Mutating an antibody Fv against a sigma-70 region 4 protein

The target is an RNA polymerase sigma-70 region 4 domain-containing protein.

Target sequence (residues unprefixed): MGIKQELKDLKNLNNLIKVMESENMIEIVEDLTKRKNETIAKIYNLNDSELIEIMLLRHFDGLTWDEISSKTGFSKSKLMTLNKRAMDKLKS

Starting Fv (heavy chain H: and light chain L:, each numbered sequentially): VH: EVQLVQSGAEVKKPGSSVKVSCKASGGSLSDYVISWVRQAPGQGLEWMGGITLKFGITNYAQKFQGRVTITADESTSTAYMELSSLRSEDTAVYYCARKPLFRYEKGLDSVSWGQGTLVTVSS VL: NFMLTQPHSVSESPGKTVTISCTRSSGSIGNNDVYWYQQRPGSAPTTVIYRNSERPSGVPDRFSGSIDSSSNSASLTISGLKTEDEADYYCQSSDGSRKDIVFGGGTKLTVL

The two are predicted to dock like this:
Amino acid sequence: MGIKQELKDLKNLNNLIKVMESENMIEIVEDLTKRKNETIAKIYNLNDSELIEIMLLRHFDGLTWDEISSKTGFSKSKLMTLNKRAMDKLKS
Amino acid sequence: EVQLVQSGAEVKKPGSSVKVSCKASGGSLSDYVISWVRQAPGQGLEWMGGITLKFGITNYAQKFQGRVTITADESTSTAYMELSSLRSEDTAVYYCARKPLFRYEKGLDSVSWGQGTLVTVSS
Amino acid sequence: NFMLTQPHSVSESPGKTVTISCTRSSGSIGNNDVYWYQQRPGSAPTTVIYRNSERPSGVPDRFSGSIDSSSNSASLTISGLKTEDEADYYCQSSDGSRKDIVFGGGTKLTVL
Repeated sequence: MGIKQELKDLKNLNNLIKVMESENMIEIVEDLTKRKNETIAKIYNLNDSELIEIMLLRHFDGLTWDEISSKTGFSKSKLMTLNKRAMDKLKS
Repeated sequence: EVQLVQSGAEVKKPGSSVKVSCKASGGSLSDYVISWVRQAPGQGLEWMGGITLKFGITNYAQKFQGRVTITADESTSTAYMELSSLRSEDTAVYYCARKPLFRYEKGLDSVSWGQGTLVTVSS
Repeated sequence: NFMLTQPHSVSESPGKTVTISCTRSSGSIGNNDVYWYQQRPGSAPTTVIYRNSERPSGVPDRFSGSIDSSSNSASLTISGLKTEDEADYYCQSSDGSRKDIVFGGGTKLTVL
């Protein structure tokens, strides 16, 4: 339902948490951390190590598909297949 | 290569708590999962819980939920496991283990184990 | 929740090959990485196989790991068996949610 937006936000949440921590914004940090952890938990519920890994590299670390291909050795064709499988599972 | 060095043996009374430390000498914790595993005398390995430092997430085995607390201090590369409400059946060697978070990190260390910490619970 | 089942003990002569099985009770063995640990008496475990089939630096190539989807199991194979291989061996896997990390019951290898 909102999974595309949650994934898009994930890297930004991580960065924003760091900023709010440095500003001692305790209640905001707690709320942002809860949202981050809920999105990460959805990724782990894919229950497939290849899917989990590429989704974390893509959305938490913010890597491009070319960078992920370089790091993992997966072809871009395989990455697109894995991404489609992950997104289909996350939307259901 | 990377050594996990644990705190020394402890003798504890029933009802007390123990906190075991695990320091990664010459290495970082941030791209790793740190697990705590115990082994009672003559028994197999039993997972207690772990911490994924990159995400700040802890997970606990259901058996230990409510009694175990796992934390880490990234500045000192040290993880901690605290077990409360100790009983005689908690007598065991307690191990920490460190494993890489991602598969793509070939050439990094495999799962590394600490030397173990004997905790004896008796009067 | 799931279990990993290993034979309680195995024995073989030096120079021979032994295979230790690790069967997963539910969920696919192939979805979550399998690790193998060696524990000699009185010592901490050490890793002999990580991520199904990878060997850490310093582990001899006579140790190998594999996955068999049809039997839903993992295997540790030790060829050219040596007396120093006598130890307890544990497999380990997870459920992907990271809520449960499960060890097999362990296998005592005797080299006769």

Every structure and outcome here is a computed prediction, unconfirmed by experiment.

Problem. Would you expect H:V111P to help this binder engage the target?

Solution. No, it is predicted to hinder engagement. H:V111 in CDR-H3 has no consistent target contact, and the mutant cannot be placed reliably. Proline may distort the loop, but the contacts offer no explanation. The starting Fv remains the working design.

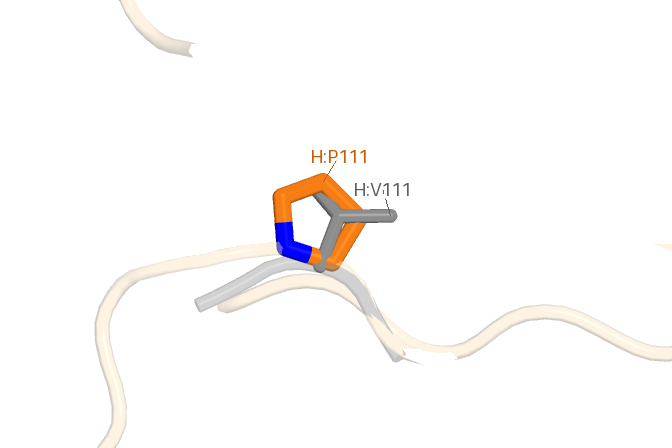
H:V111P, with the old side chain gray and the new one orange; target residues, blue in other close-ups, are too distant to appear. Throughout, dashed lines are the polar contacts of just the one model drawn; the text goes by what most predictions agree on, which may be fewer bonds.

Problem. Can you tell me if H:F102M compromises binding?

Solution. Yes, predicted binding suffers. H:F102 in CDR-H3 rests against E53, L56 and L57, whereas the methionine mutant has no dependable binding position. A flexible chain may cover this patch less well than a flat ring.

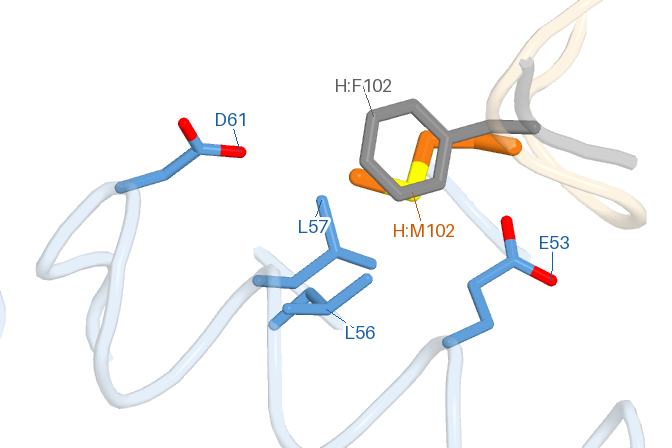
H:F102M beside E53, L56, L57 and D61.

Problem. Does H:R103Y weaken or strengthen association with the target?

Solution. It weakens the modelled association. H:R103 in CDR-H3 lies against E53 and makes a backbone hydrogen bond to it. With tyrosine the complex becomes uncertain, perhaps because a bulky ring fits poorly here.

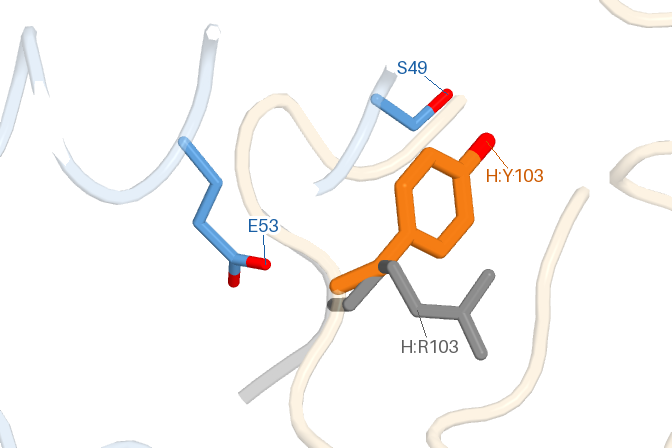
H:R103Y beside S49 and E53.

Problem. Would you expect H:R103H to help engagement?

Solution. No, it is expected to hinder it. Histidine offers a smaller ring than tyrosine, yet again no trustworthy arrangement emerges, so the fate of the E53 contacts is unknown.

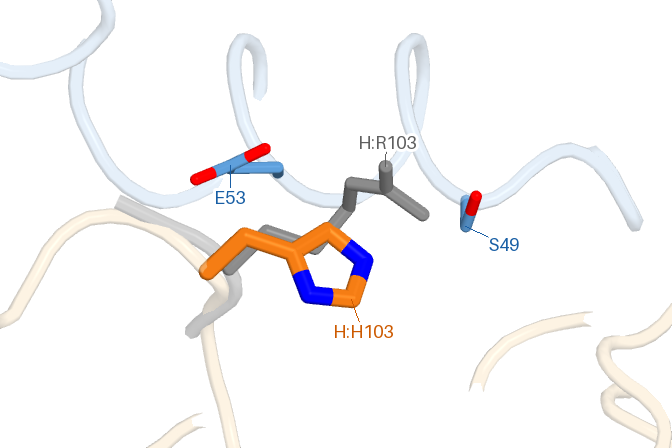
H:R103H near S49 and E53.

Problem. Does H:R103N compromise binding?

Solution. Yes, computed binding is compromised. Asparagine puts a short, neutral amide where arginine meets E53. The mutant's placement is too doubtful to reveal why it fares worse.

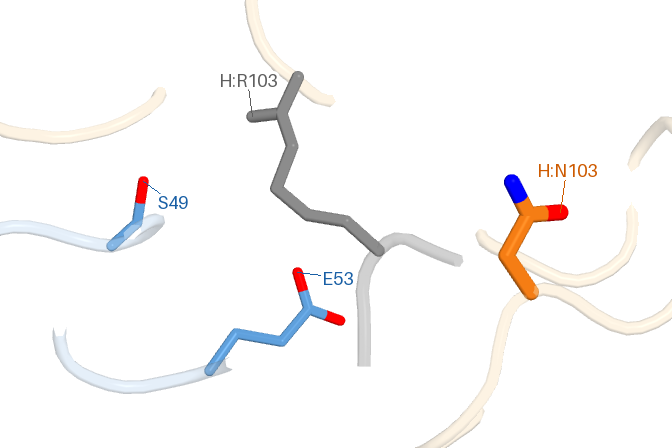
H:R103N overlaid on the working design's pose, with S49 and E53.

Problem. Does H:R103L weaken or strengthen the association?

Solution. Neither, as predicted binding is about the same. Leucine keeps the backbone hydrogen bond to E53 but no longer packs against it, suggesting that arginine's charge is dispensable. H:Y104 shifts from L57 and K71 to S49, E50 and E53, and L:N31 loses its backbone bond with S49. The working design keeps arginine.

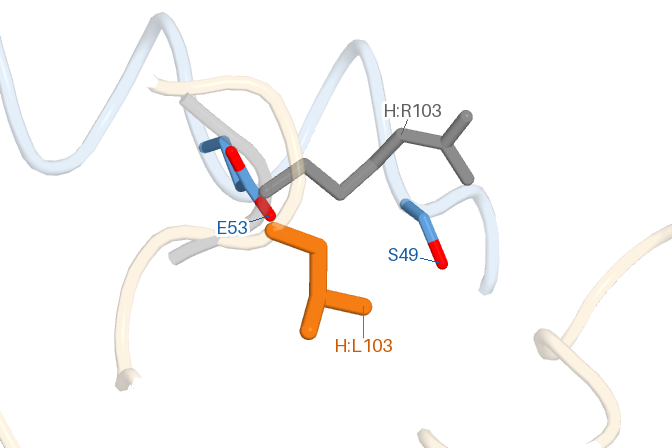
H:R103L beside S49 and E53.

Problem. Would you expect L:S97L to help engagement?

Solution. No, predicted engagement declines. L:S97 in CDR-L3 only grazes Y44 and N45, and the mutant finds no convincing fit. There may be too little room for a larger, nonpolar side chain.

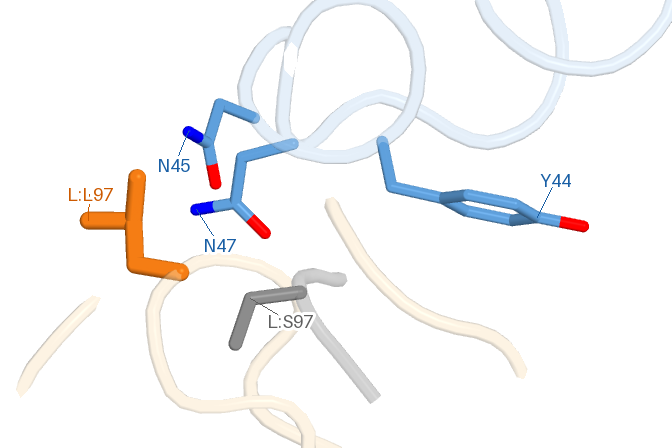
L:S97L overlaid on the working design's pose, with Y44, N45 and N47.

Problem. Can you tell me if H:R103K compromises binding?

Solution. No, modelled binding is roughly intact. Lysine retains the positive charge and the backbone bond to E53, trading packing against E53 for packing and a hydrogen bond with S49. H:Y104 shifts and L:N31 loses its bond, just as with leucine. Gains and losses may cancel, and the mutation is not kept.

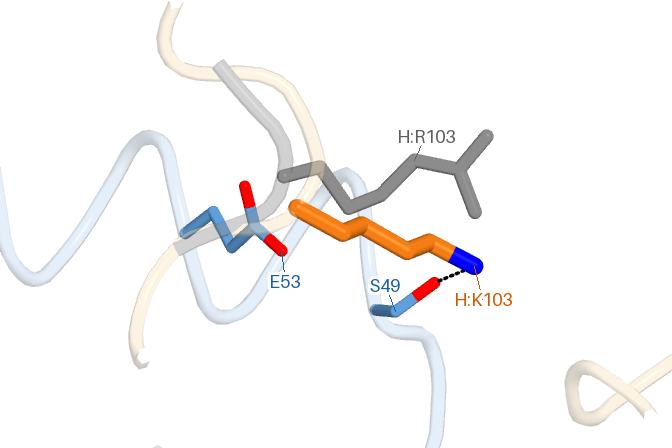
H:R103K beside S49 and E53.

Problem. Does L:G96A weaken or strengthen the association?

Solution. It is predicted to weaken it. L:G96 in CDR-L3 makes a backbone hydrogen bond to N47, while the alanine mutant cannot be positioned with confidence. The added methyl may crowd the site or disfavor a backbone shape that glycine allows.

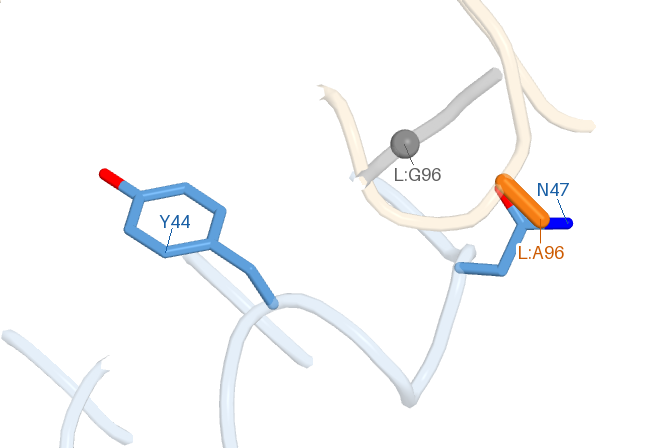
L:G96A overlaid on the working design's pose, with Y44 and N47.

Problem. Would you expect L:N32T to help engagement?

Solution. No, computed engagement worsens. L:N32 in CDR-L1 also hydrogen-bonds to N47. Threonine's shorter, branched side chain may not reach that partner, though the mutant's structure is too uncertain to tell.

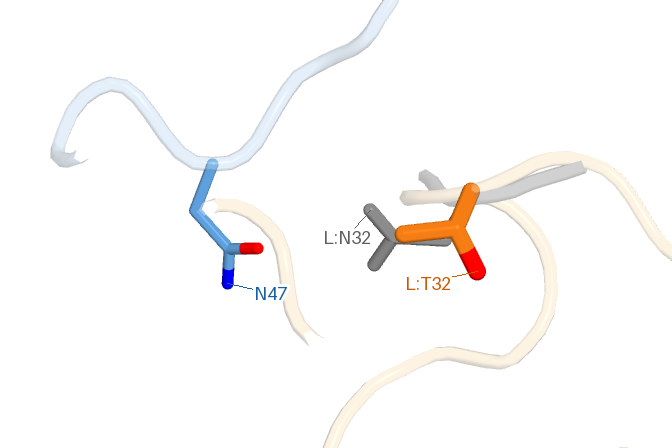
L:N32T overlaid on the working design's pose, with N47.

Problem. Does H:F102I compromise binding?

Solution. Yes, binding is expected to weaken. The ring against E53, L56 and L57 gives way to a branched aliphatic group, and no reliable complex results. As with methionine, hydrophobicity alone seems insufficient.

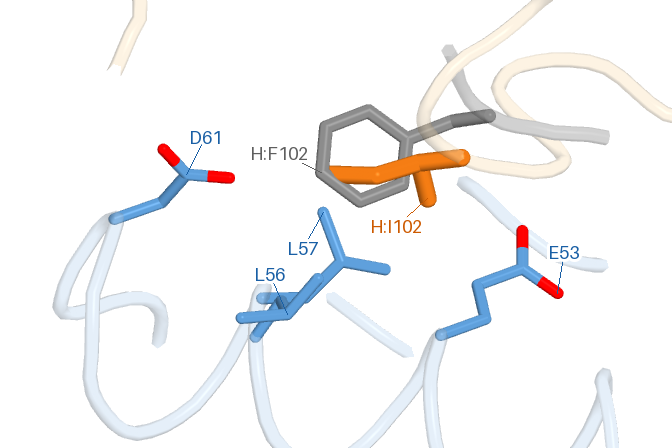
H:F102I beside E53, L56, L57 and D61.

Problem. Does H:F55L weaken or strengthen the association?

Solution. It greatly strengthens the predicted association, and this mutant becomes the working design. Like phenylalanine, leucine at this CDR-H2 position nestles among I40, Y44, L56 and F60 and makes a backbone hydrogen bond to K36. Nearby, H:I57 loses contact with N37. The smaller side chain may fit this hydrophobic patch more comfortably, but the contacts alone do not explain so large a gain.

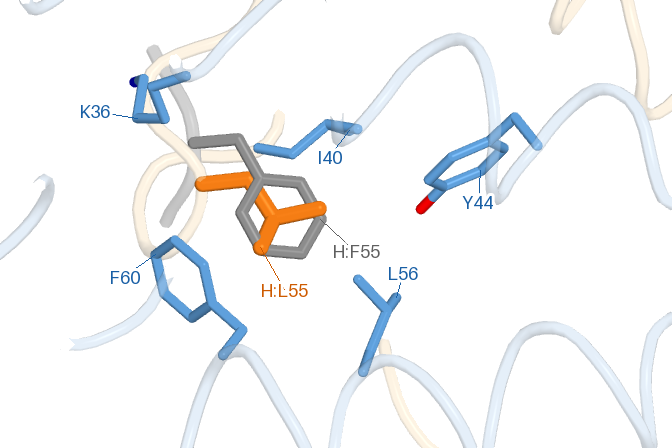
H:F55L among K36, I40, Y44, L56 and F60.

Problem. Would you expect adding H:R103P to help engagement?

Solution. Yes, it is predicted to help, and it joins the working design. Proline gives up arginine's backbone bond and only brushes E53, while H:Y104 leaves L57 and K71 for S49, E50 and F74. Proline's constrained backbone may favor a useful loop shape. A similar H:Y104 shift, without F74, brings no gain with leucine or lysine, although those mutants lack H:F55L.

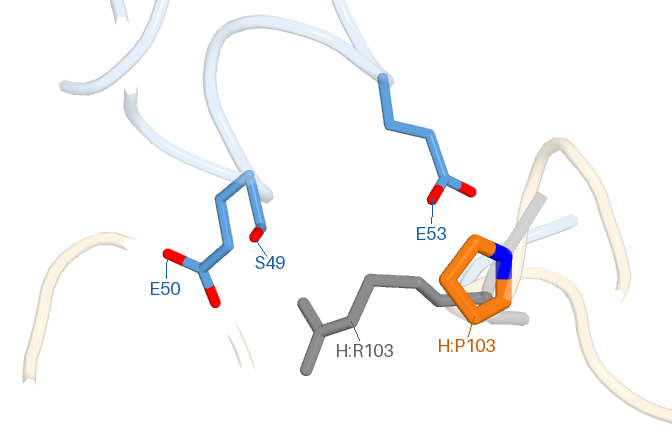
H:R103P beside S49, E50 and E53.

Problem. Can you tell me if H:F102W compromises binding?

Solution. Yes, predicted binding falls sharply, so phenylalanine stays. Tryptophan still meets E53, L56 and L57 and also reaches K71, while L:D33 loses its backbone hydrogen bond to S49. The larger ring may nudge the interface out of alignment despite its extra contact.

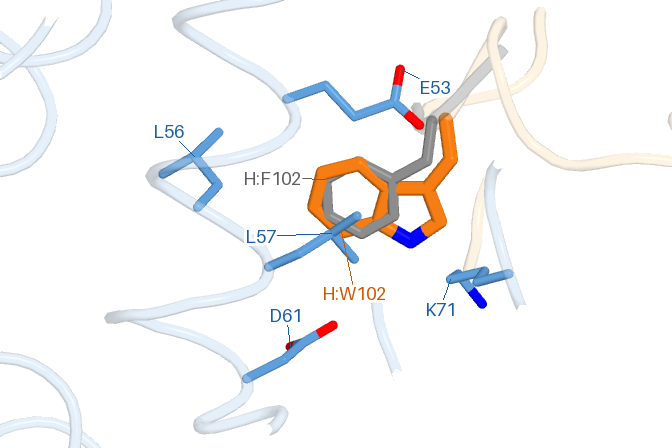
H:F102W beside E53, L56, L57, D61 and K71.

Problem. Does H:P103S weaken or strengthen the association?

Solution. Neither, as modelled binding hardly changes. Where proline only skims E53, serine hydrogen-bonds to it through both backbone and side chain. However, backbone bonds from H:E105 to E53 and from L:D33 to S49 disappear, possibly offsetting the gain. Proline stays, though its rigidity appears not to be essential.

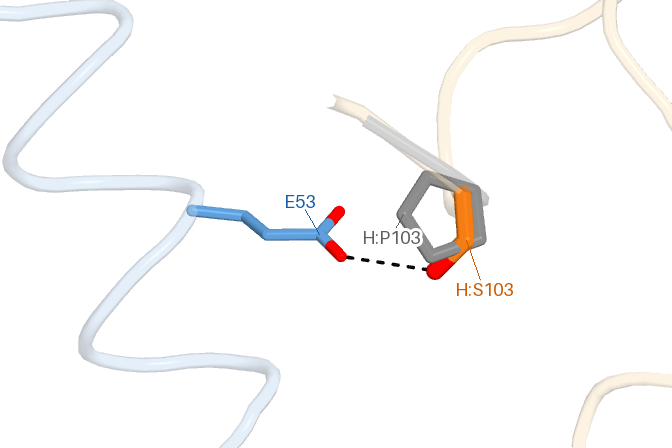
H:P103S beside E53.

The best design carries H:F55L and H:R103P. It is predicted to bind far better than the starting Fv, with moderate confidence in the modelled interface.

Final Fv: VH: EVQLVQSGAEVKKPGSSVKVSCKASGGSLSDYVISWVRQAPGQGLEWMGGITLKLGITNYAQKFQGRVTITADESTSTAYMELSSLRSEDTAVYYCARKPLFPYEKGLDSVSWGQGTLVTVSS VL: NFMLTQPHSVSESPGKTVTISCTRSSGSIGNNDVYWYQQRPGSAPTTVIYRNSERPSGVPDRFSGSIDSSSNSASLTISGLKTEDEADYYCQSSDGSRKDIVFGGGTKLTVL

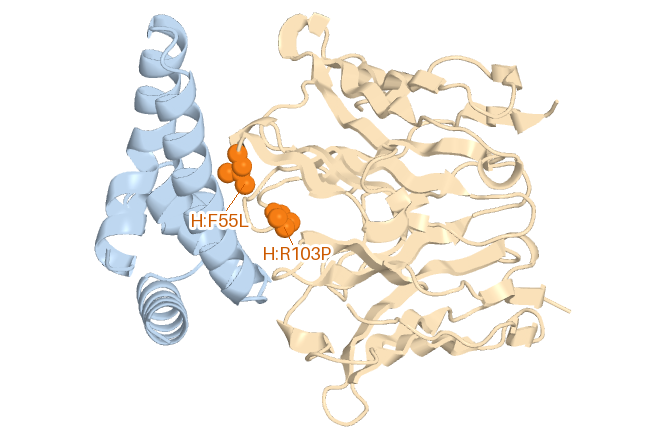
The final complex, with the target pale blue, the binder pale orange, and H:L55 and H:P103 as orange spheres.

Against this target, the predictions favor closely sized hydrophobic side chains at two positions. H:L55 suits the patch of I40, Y44, L56 and F60 much better than phenylalanine. H:F102 suits E53, L56 and L57 better than methionine, isoleucine or, especially, tryptophan. At H:103 they favor proline, with serine about as good, and disfavor tyrosine, histidine and asparagine. Positive charge there seems unnecessary.

They also favor keeping the amide of L:N32 and the glycine L:G96 beside N47, keeping the small L:S97 over leucine, and avoiding proline at H:111. The remaining modelled contacts, untested by mutation, include the H:K54 salt bridge to D61, H:Y104 against S49, E50, E53 and F74, H:E105 and H:K106 at K71, L:K99 against Y44, and backbone bonds from L:N31 and L:D33 to S49.